# Stepwise side-chain replacements in a minibinder against an Hpt domain

The target was an Hpt domain-containing protein from Pacificibacter, and the sequence used may represent just one domain of it.

Target sequence: MINKKHSQTAIEQKLAQTLERTKQRFIVDLNHKIAEIETIQILIQNETERQNALARLAFITHRFSGIAATLGLQSIGDCAAEIEQQIASFIQTPTQLSILSGRIEKLLDLMEDAIVKAL

Starting minibinder, 65 residues: DEEEEEESEEEIEEKLMLMTQLMRIIRERVAEEMAEVGGGMTEEERQEAKREIRRRLRIEFLPPV

This is the structural model for those sequences.
């Protein structure tokens, strides 16, 4: 048996530490993103502000869908992808807007869960 | 070891501890106020009430920017 396990274990420990640090920094940023998304929830109810607010939300959810799963936050990534896809499909009816609002609430709950569980 | 241009591990951990504590308080208060809202609401009305309560409590617990 060759003893190469020891150097691989050290590399794996460094990678795990780097991922954990990255996750912690992402979670610290979530508080700012929660505040921004709460503002977006208000703005999407105003017809004049809606399209700009949706563009801001699409940017946030695009970033989340690209990184969150890698950090072990799969549910945030999946929920963000659903929101991004809905924005891309156009939102024109009160029913579509209501569905979006529910998805935003789910995303906010998941983000809060991640913060509460960070320690 | 440390990254000079980014927050130290201590600073990140302090922020996480504060954020975790504040978020737990906010979630508890939201649940308490939602229990006081009572029945007779549609699910949509209930979610709107929850959003308003959460937004107000975040403003009350976080300093103004």
């Amino acid at each position: 048996m060759i003893n190469k396990k020891h150097s691989q274990t050290a590399i794996e420990q460094k990678l795990a530490q780097t991922l954990e640090r990255t996750k912690q920094r992402f979670i610290v940023d979530l508080n700012h993103k929660i505040a921004e998304i709460e503002t977006i929830q208000i703005l999407i109810q105003n017809e004049t502000e809606r399209q700009n607010a949706l563009a801001r939300l699409a940017f946030i959810t695009h970033r989340f869908s690209g990184i969150a799963a890698t950090l072990g936050l799969q549910s945030i990534g999946d929920c963000a992808a659903e929101i991004e896809q809905q924005i891309a499909s156009f939102i024109q009816t009160p029913t579509q807007l209501s569905i979006l609002s529910g998805r935003i609430e789910k995303l906010l709950d998941l983000m809060e869960d991640a913060i509460v569980k960070a320690l | 070891d440390e990254e000079e241009e980014e927050e130290s591990e201590e600073e990140i951990e302090e922020k996480l501890m504060l954020m975790t504590q504040l978020m737990r308080i906010i979630r508890e208060r939201v649940a308490e106020e939602m229990a006081e809202v009572g029945g007779g609401m549609t699910e949509e009305e209930r979610q709107e009430a929850k959003r308003e309560i959460r937004r107000r409590l975040r403003i009350e617990f976080l300093p103004p920017v």

The site was almost entirely helical and drew on two stretches of the target, Arg21 to Gln41 and Ser98 to Leu119. It included basic residues (Arg21, Arg25), hydrophobic ones (Val28, Ile115, Val116, Leu119) and acidic ones (Glu38, Glu105, Asp109, Glu112). The binder's first helix lay along the basic and hydrophobic parts, while its second faced the acids.

All structures and outcomes here came from prediction rather than measurement. Each step made one or more replacements in the best binder so far, called the current lead.

## Step 1: Glu4Ala

Glu4, in the binder's N-terminal loop, had no stable contact with the target. In the prediction, variant Glu4Ala behaved as a binder equivalent to the current lead. Alanine also stayed free, suggesting that this side chain mattered little. Binder Arg27 picked up a contact with target Glu112, but the replacement was not kept.

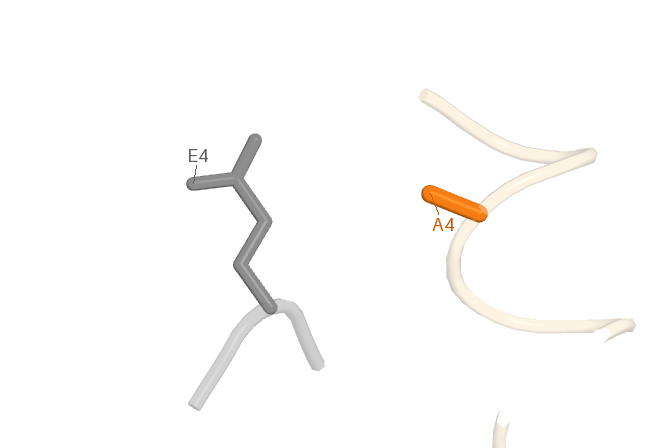
Glu4Ala, with the old binder laid onto the new pose, the old side chain gray and the new one orange; target residues, blue in other close-ups, are too distant to be drawn. Each close-up shows one of several predicted models, with close polar atoms joined by dashes; the text follows the consensus of the predictions, so the two can differ.

## Step 2: Glu3Lys and Arg58Gln

Binder Glu3, in the same loop, formed a salt bridge with target Arg25. Arg58, on the second helix, hydrogen-bonded to the backbone and side chain of target Asn31, lay against target Ile34 and paired with target Glu38.

With both replacements, binding was expected to decrease sharply relative to the current lead. No reliable complex emerged, and the pair was dropped. Lysine may have repelled target Arg25, and neutral glutamine could not supply a salt bridge, but the two effects were not separable.

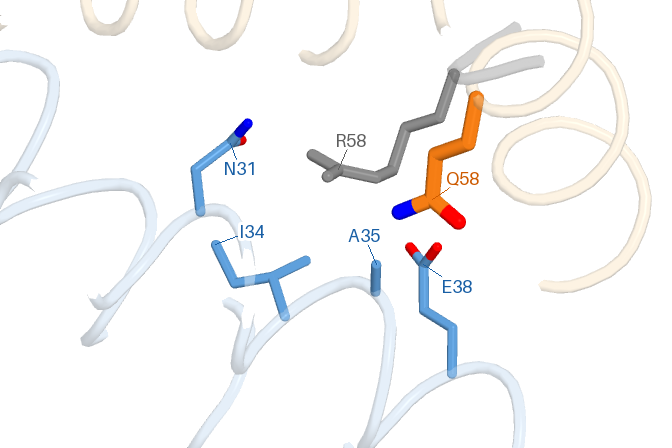
Arg58Gln, with the variant laid onto the earlier design's pose, beside target Asn31, Ile34, Ala35 and Glu38.

## Step 3: Glu9Asp and Thr20Ala

On the binder's first helix, Glu9 lay against target Arg21 in a salt bridge. Thr20 hydrogen-bonded to the backbone of target Ile115 and touched target Val116 and Leu119.

In this variant, predicted recognition of the target was intact. The shorter Asp9 only grazed target Arg21, and Ala20, lacking a hydroxyl, retained just target Leu119. Neither polar interaction therefore seemed essential in this setting. The current lead stayed unchanged.

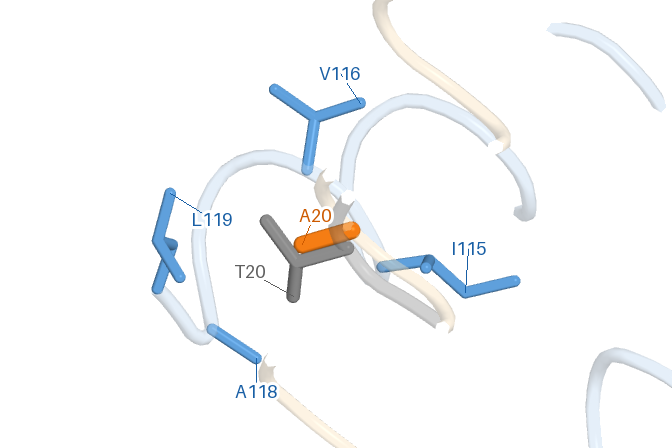
Thr20Ala beside target Ile115, Val116, Ala118 and Leu119.

## Step 4: Glu9Met and Thr20Ser

The same binder positions changed again: Glu9, the partner of target Arg21, and Thr20, bonded to the backbone of target Ile115. Together, the replacements appeared inconsequential for predicted binding.

Met9 rested on target Arg21 without a charge pair. Ser20 hydrogen-bonded to the backbone of target Val116 and touched both that residue and Leu119, while binder Lys50 lost its salt bridge to target Asp109. Small gains and losses may have cancelled. Neither replacement was kept.

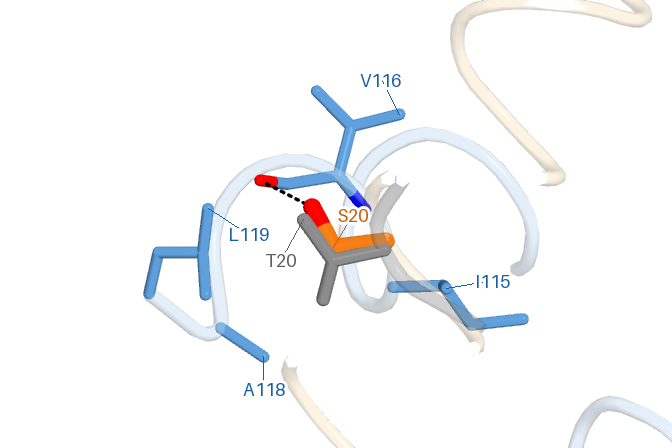
Thr20Ser with target Ile115, Val116, Ala118 and Leu119.

## Step 5: Arg55His

Arg55, on the binder's second helix, leaned against target Ile42. After Arg55His, the modelled interaction was undisturbed. Histidine gave up that contact and only brushed target Glu38, which suggested a peripheral position. The starting design remained the current lead.

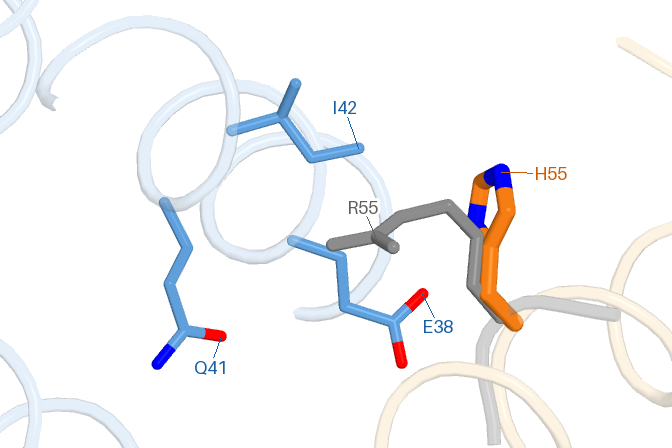
Arg55His near target Glu38, Gln41 and Ile42.

## Step 6: Met23Ala

Met23, on the binder's first helix, nestled against target Glu112, Ile115 and Val116. Variant Met23Ala behaved in the prediction as a severely compromised binder and was discarded.

It could not be placed on the target with confidence. Because this replacement came alone, the loss traced to position 23. Methionine's long, flexible side chain probably filled a nonpolar space that alanine's methyl group left empty.

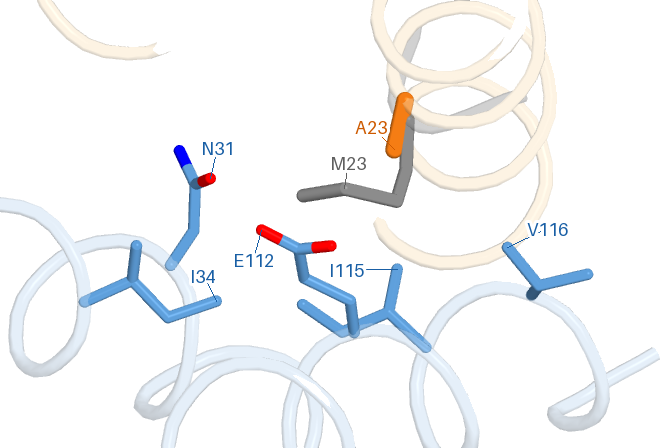
Met23Ala, with the variant laid onto the earlier design's pose, among target Asn31, Ile34, Glu112, Ile115 and Val116.

## Step 7: Glu6Asp and Arg58Ala

Binder Glu6, in the N-terminal loop, made only glancing contact with target Arg25, whereas Arg58 engaged target Asn31, Ile34 and Glu38. Once both were replaced, binding was expected to fall far below that of the current lead.

No dependable bound arrangement was found, and the pair was rejected. Glu6Asp preserved the charge at a marginal position, so removal of the arginine's polar network was the likelier cause.

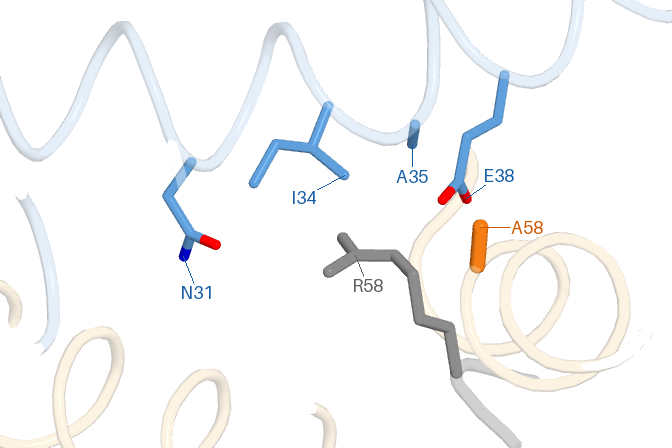
Arg58Ala with target Asn31, Ile34, Ala35 and Glu38.

## Step 8: Glu3Gln

This replacement neutralized binder Glu3, the loop residue paired with target Arg25. In the Glu3Gln variant, computed recognition of the target was preserved, and the current lead stood.

Gln3 made no lasting contact, so the salt bridge seemed dispensable. That pointed toward Arg58Gln as the problem in step 2, although reversing a charge can cost more than removing it.

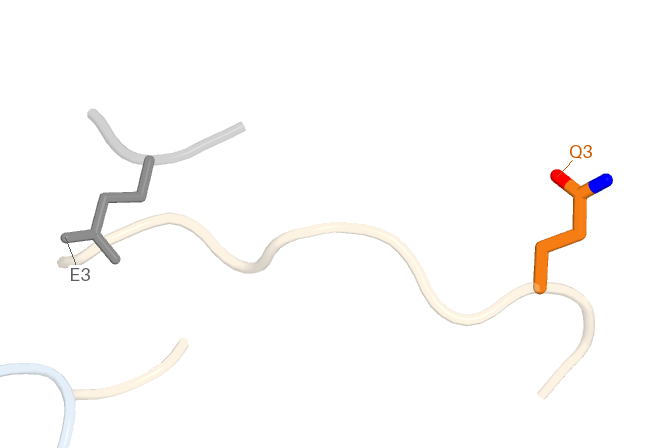
Glu3Gln, with the old binder laid onto the new pose and no target residue near enough to draw.

## Step 9: Glu13Leu and Gln47Ile

Glu13, on the binder's first helix, had no steady partner, and Gln47, on the second, scarcely reached target Glu105. The pair appeared beneficial to predicted binding and entered the current lead.

Leu13 grazed target Gln24, and Ile47 settled against target Glu105. Binder Arg27 gained contact with target Glu112, while binder Arg51 lost its salt bridge to target Glu105 and binder Arg55 left target Ile42. Added nonpolar surface may have outweighed these losses, though neither replacement could be credited alone.

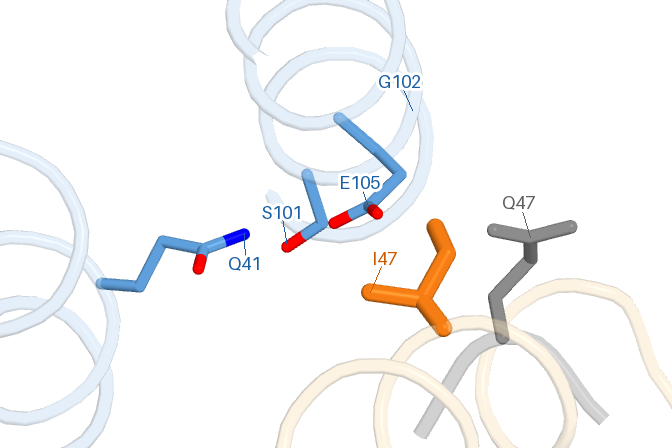
Gln47Ile beside target Gln41, Ser101, Gly102 and Glu105.

## Step 10: Thr20Ser

In the current lead, Thr20 hydrogen-bonded to the backbone of target Ile115 and touched target Val116. Due to Thr20Ser, the predicted interaction was reinforced, and serine was carried forward.

Ser20 bonded to the backbones of both target residues, although binder Arg24 stopped resting on target Val116. Without threonine's methyl group, the hydroxyl may have fitted the end of the target helix more freely. The same replacement had brought no gain alongside Glu9Met, so its value apparently depended on the surrounding sequence.

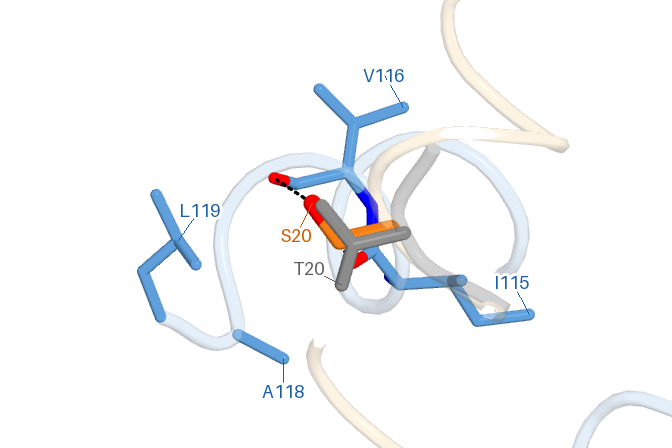
Thr20Ser next to target Ile115, Val116, Ala118 and Leu119.

## Step 11: Ile12Asp and Arg58Tyr

Ile12, on the binder's first helix, lay against target Arg25, and binder Arg58 held its hydrogen bonds to target Asn31. The variant behaved as a much poorer binder in the prediction and was set aside.

Asp12 formed a salt bridge with target Arg25, and Tyr58 met target Ile34 but did not bond to Asn31. Binder Arg24 and Arg55 regained their contacts with target Val116 and Ile42, respectively. These additions apparently could not make up for losing the arginine's hydrogen bonds, the nonpolar contact at position 12, or both.

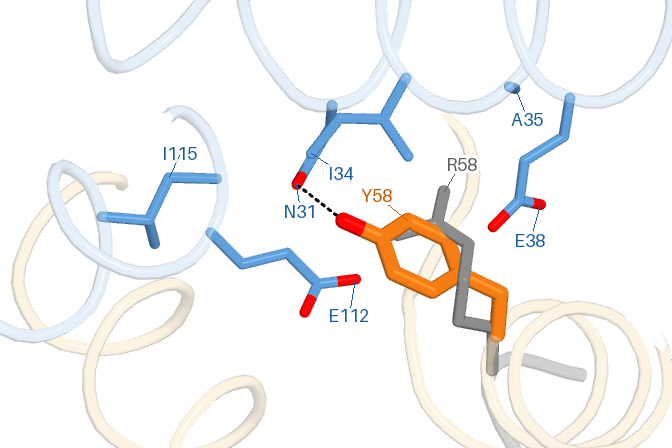
Arg58Tyr among target Asn31, Ile34, Ala35, Glu38, Glu112 and Ile115.

## Step 12: Lys15Val

Lys15, on the binder's first helix, rested on target Val28. With Lys15Val, binding was expected to decrease relative to the current lead, so lysine stayed.

Valine touched the same residue, leaving the result unexplained by contacts. One possibility was that its β-branched side chain suited the helix less well.

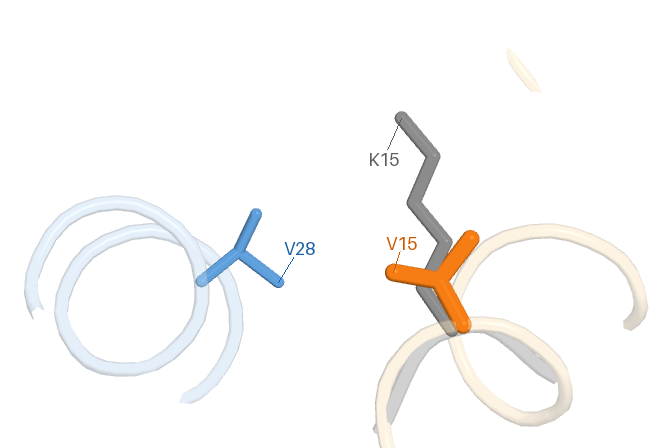
Lys15Val beside target Val28.

## Step 13: Asp1Ser, Glu44Asp and Val65Phe

The binder's terminal residues, Asp1 and Val65, had no persistent contacts, while Glu44, on the second helix, hydrogen-bonded to target Ser98. In this variant, predicted recognition of the target was better, and all three replacements were kept.

Ser1 remained free, Asp44 preserved the bond to target Ser98, and Phe65 made a backbone hydrogen bond to target His32. Binder Arg58 also reached target Ala35. A better-seated C-terminus was a plausible reason, but the individual contributions were unresolved.

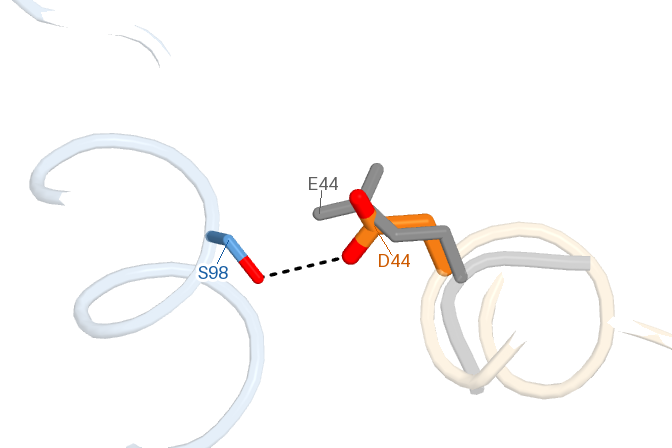
Glu44Asp beside target Ser98.

## Step 14: Ile12Val and Glu43Phe

Binder Ile12 touched target Gln24 and Arg25, whereas Glu43, on the second helix, had no regular partner. The two replacements appeared beneficial to modelled binding and joined the current lead.

Val12 kept the same neighbors, and Phe43 covered target Gly102. Binder Arg24 gained a hydrogen bond to the backbone of target Val116, and binder Arg58 left target Ala35. Glycine leaves room for an aromatic ring to lie against a helix, which may have helped, though Glu43Phe was not tested alone.

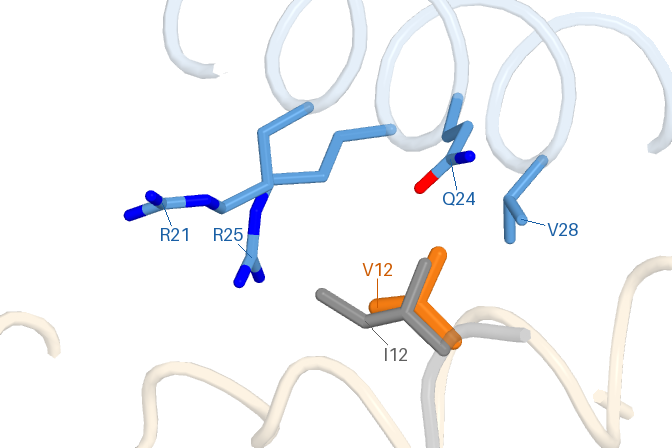
Ile12Val with target Arg21, Gln24, Arg25 and Val28.

## Step 15: Arg58Gln and Phe65Leu

Binder Arg58 engaged target Asn31, Ile34 and Glu38, and Phe65 had its backbone bond to target His32. With these replacements, the predicted interaction was greatly undermined, and neither was retained.

Both new residues lacked stable contacts. Elsewhere the interface shifted: binder Asp44 and Arg24 lost their hydrogen bonds, while binder Phe43, Ile47 and Lys50 gained contacts with target Ser101, Gln41 and Glu105, respectively. As in step 2, the shorter, uncharged glutamine probably could not anchor the second helix, although Phe65Leu may have contributed.

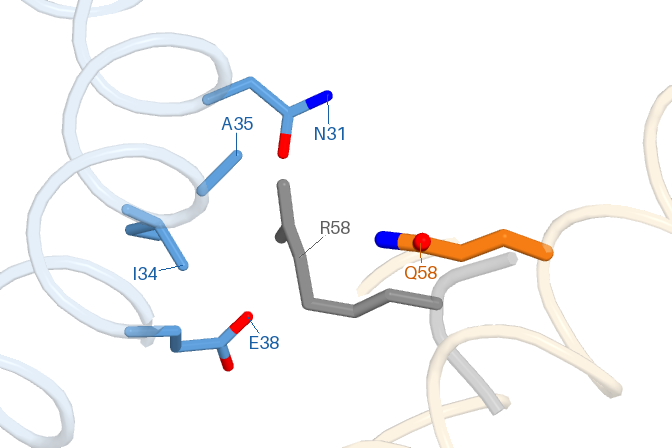
Arg58Gln near target Asn31, Ile34, Ala35 and Glu38.

## Step 16: Glu4Ala, Glu9Asp and Val30Met

Binder Glu4 in the loop and Val30 on the first helix had no steady contacts, and Glu9 by now only skimmed target Arg21 and Arg25. In the prediction, the variant behaved as a greatly improved binder and became the current lead.

Ala4 stayed free, Asp9 lay against target Arg21 and formed salt bridges with both arginines, and Met30 lightly touched target Glu112. Binder Arg27 switched its salt bridge from target Asp113 to Asp109, while binder Ser20 and Ile47 shed some packing. Better charge pairing may have driven the gain. However, Glu4Ala and Glu9Asp had each appeared in neutral variants earlier, and Val30Met was never isolated, so the credit belonged to the combination.

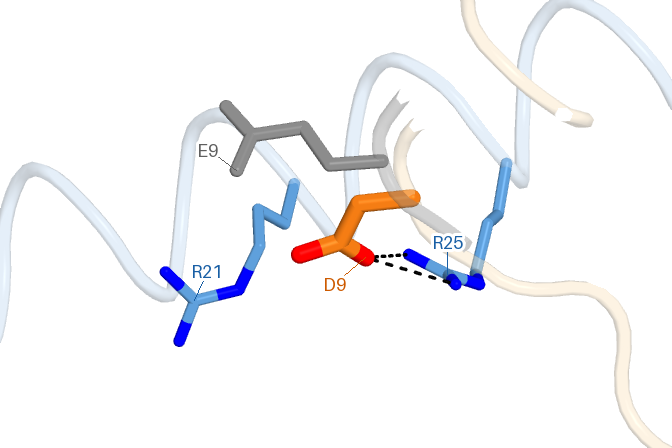
Glu9Asp beside target Arg21 and Arg25.

## The resulting design

Step 16 gave the best design overall, with a confidently modelled interface and far better predicted binding than the start. It carried Asp1Ser, Glu4Ala, Glu9Asp, Ile12Val, Glu13Leu, Thr20Ser, Val30Met, Glu43Phe, Glu44Asp, Gln47Ile and Val65Phe.

Final sequence: SEEAEEESDEEVLEKLMLMSQLMRIIRERMAEEMAEVGGGMTFDERIEAKREIRRRLRIEFLPPF

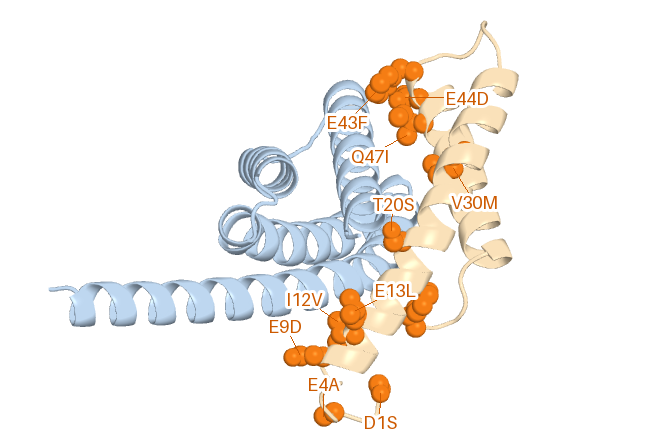
The whole final complex, with the target pale blue, the binder pale orange and side chains that differ from the start as orange spheres.

## What this target wants from a binder

The predictions favored a nonpolar face on the binder's first helix, with Leu16, Met17, Met19 and Met23 covering the target around Val28, Ile115, Val116 and Leu119. Of these, only Met23 was probed, and its bulk seemed necessary. Nearby, they favored serine at binder position 20 for bonding to the target backbone, valine or isoleucine at 12, and lysine over valine at 15.

They also favored complementary charges around that face: binder Asp9 toward target Arg21 and Arg25, and binder Arg27, Lys50 and Arg54 toward the target's Glu105, Asp109 and Glu112 patch. Arginine was preferred at binder position 58, spanning target Asn31 and Glu38. Hydrophobic residues at binder positions 13, 30, 43, 47 and 65 accompanied predicted gains, though only in combinations.

The clearest changes to avoid were cutting binder Met23 back to alanine and replacing binder Arg58. Every variant lacking that arginine was predicted to bind far worse, although each also carried a second replacement.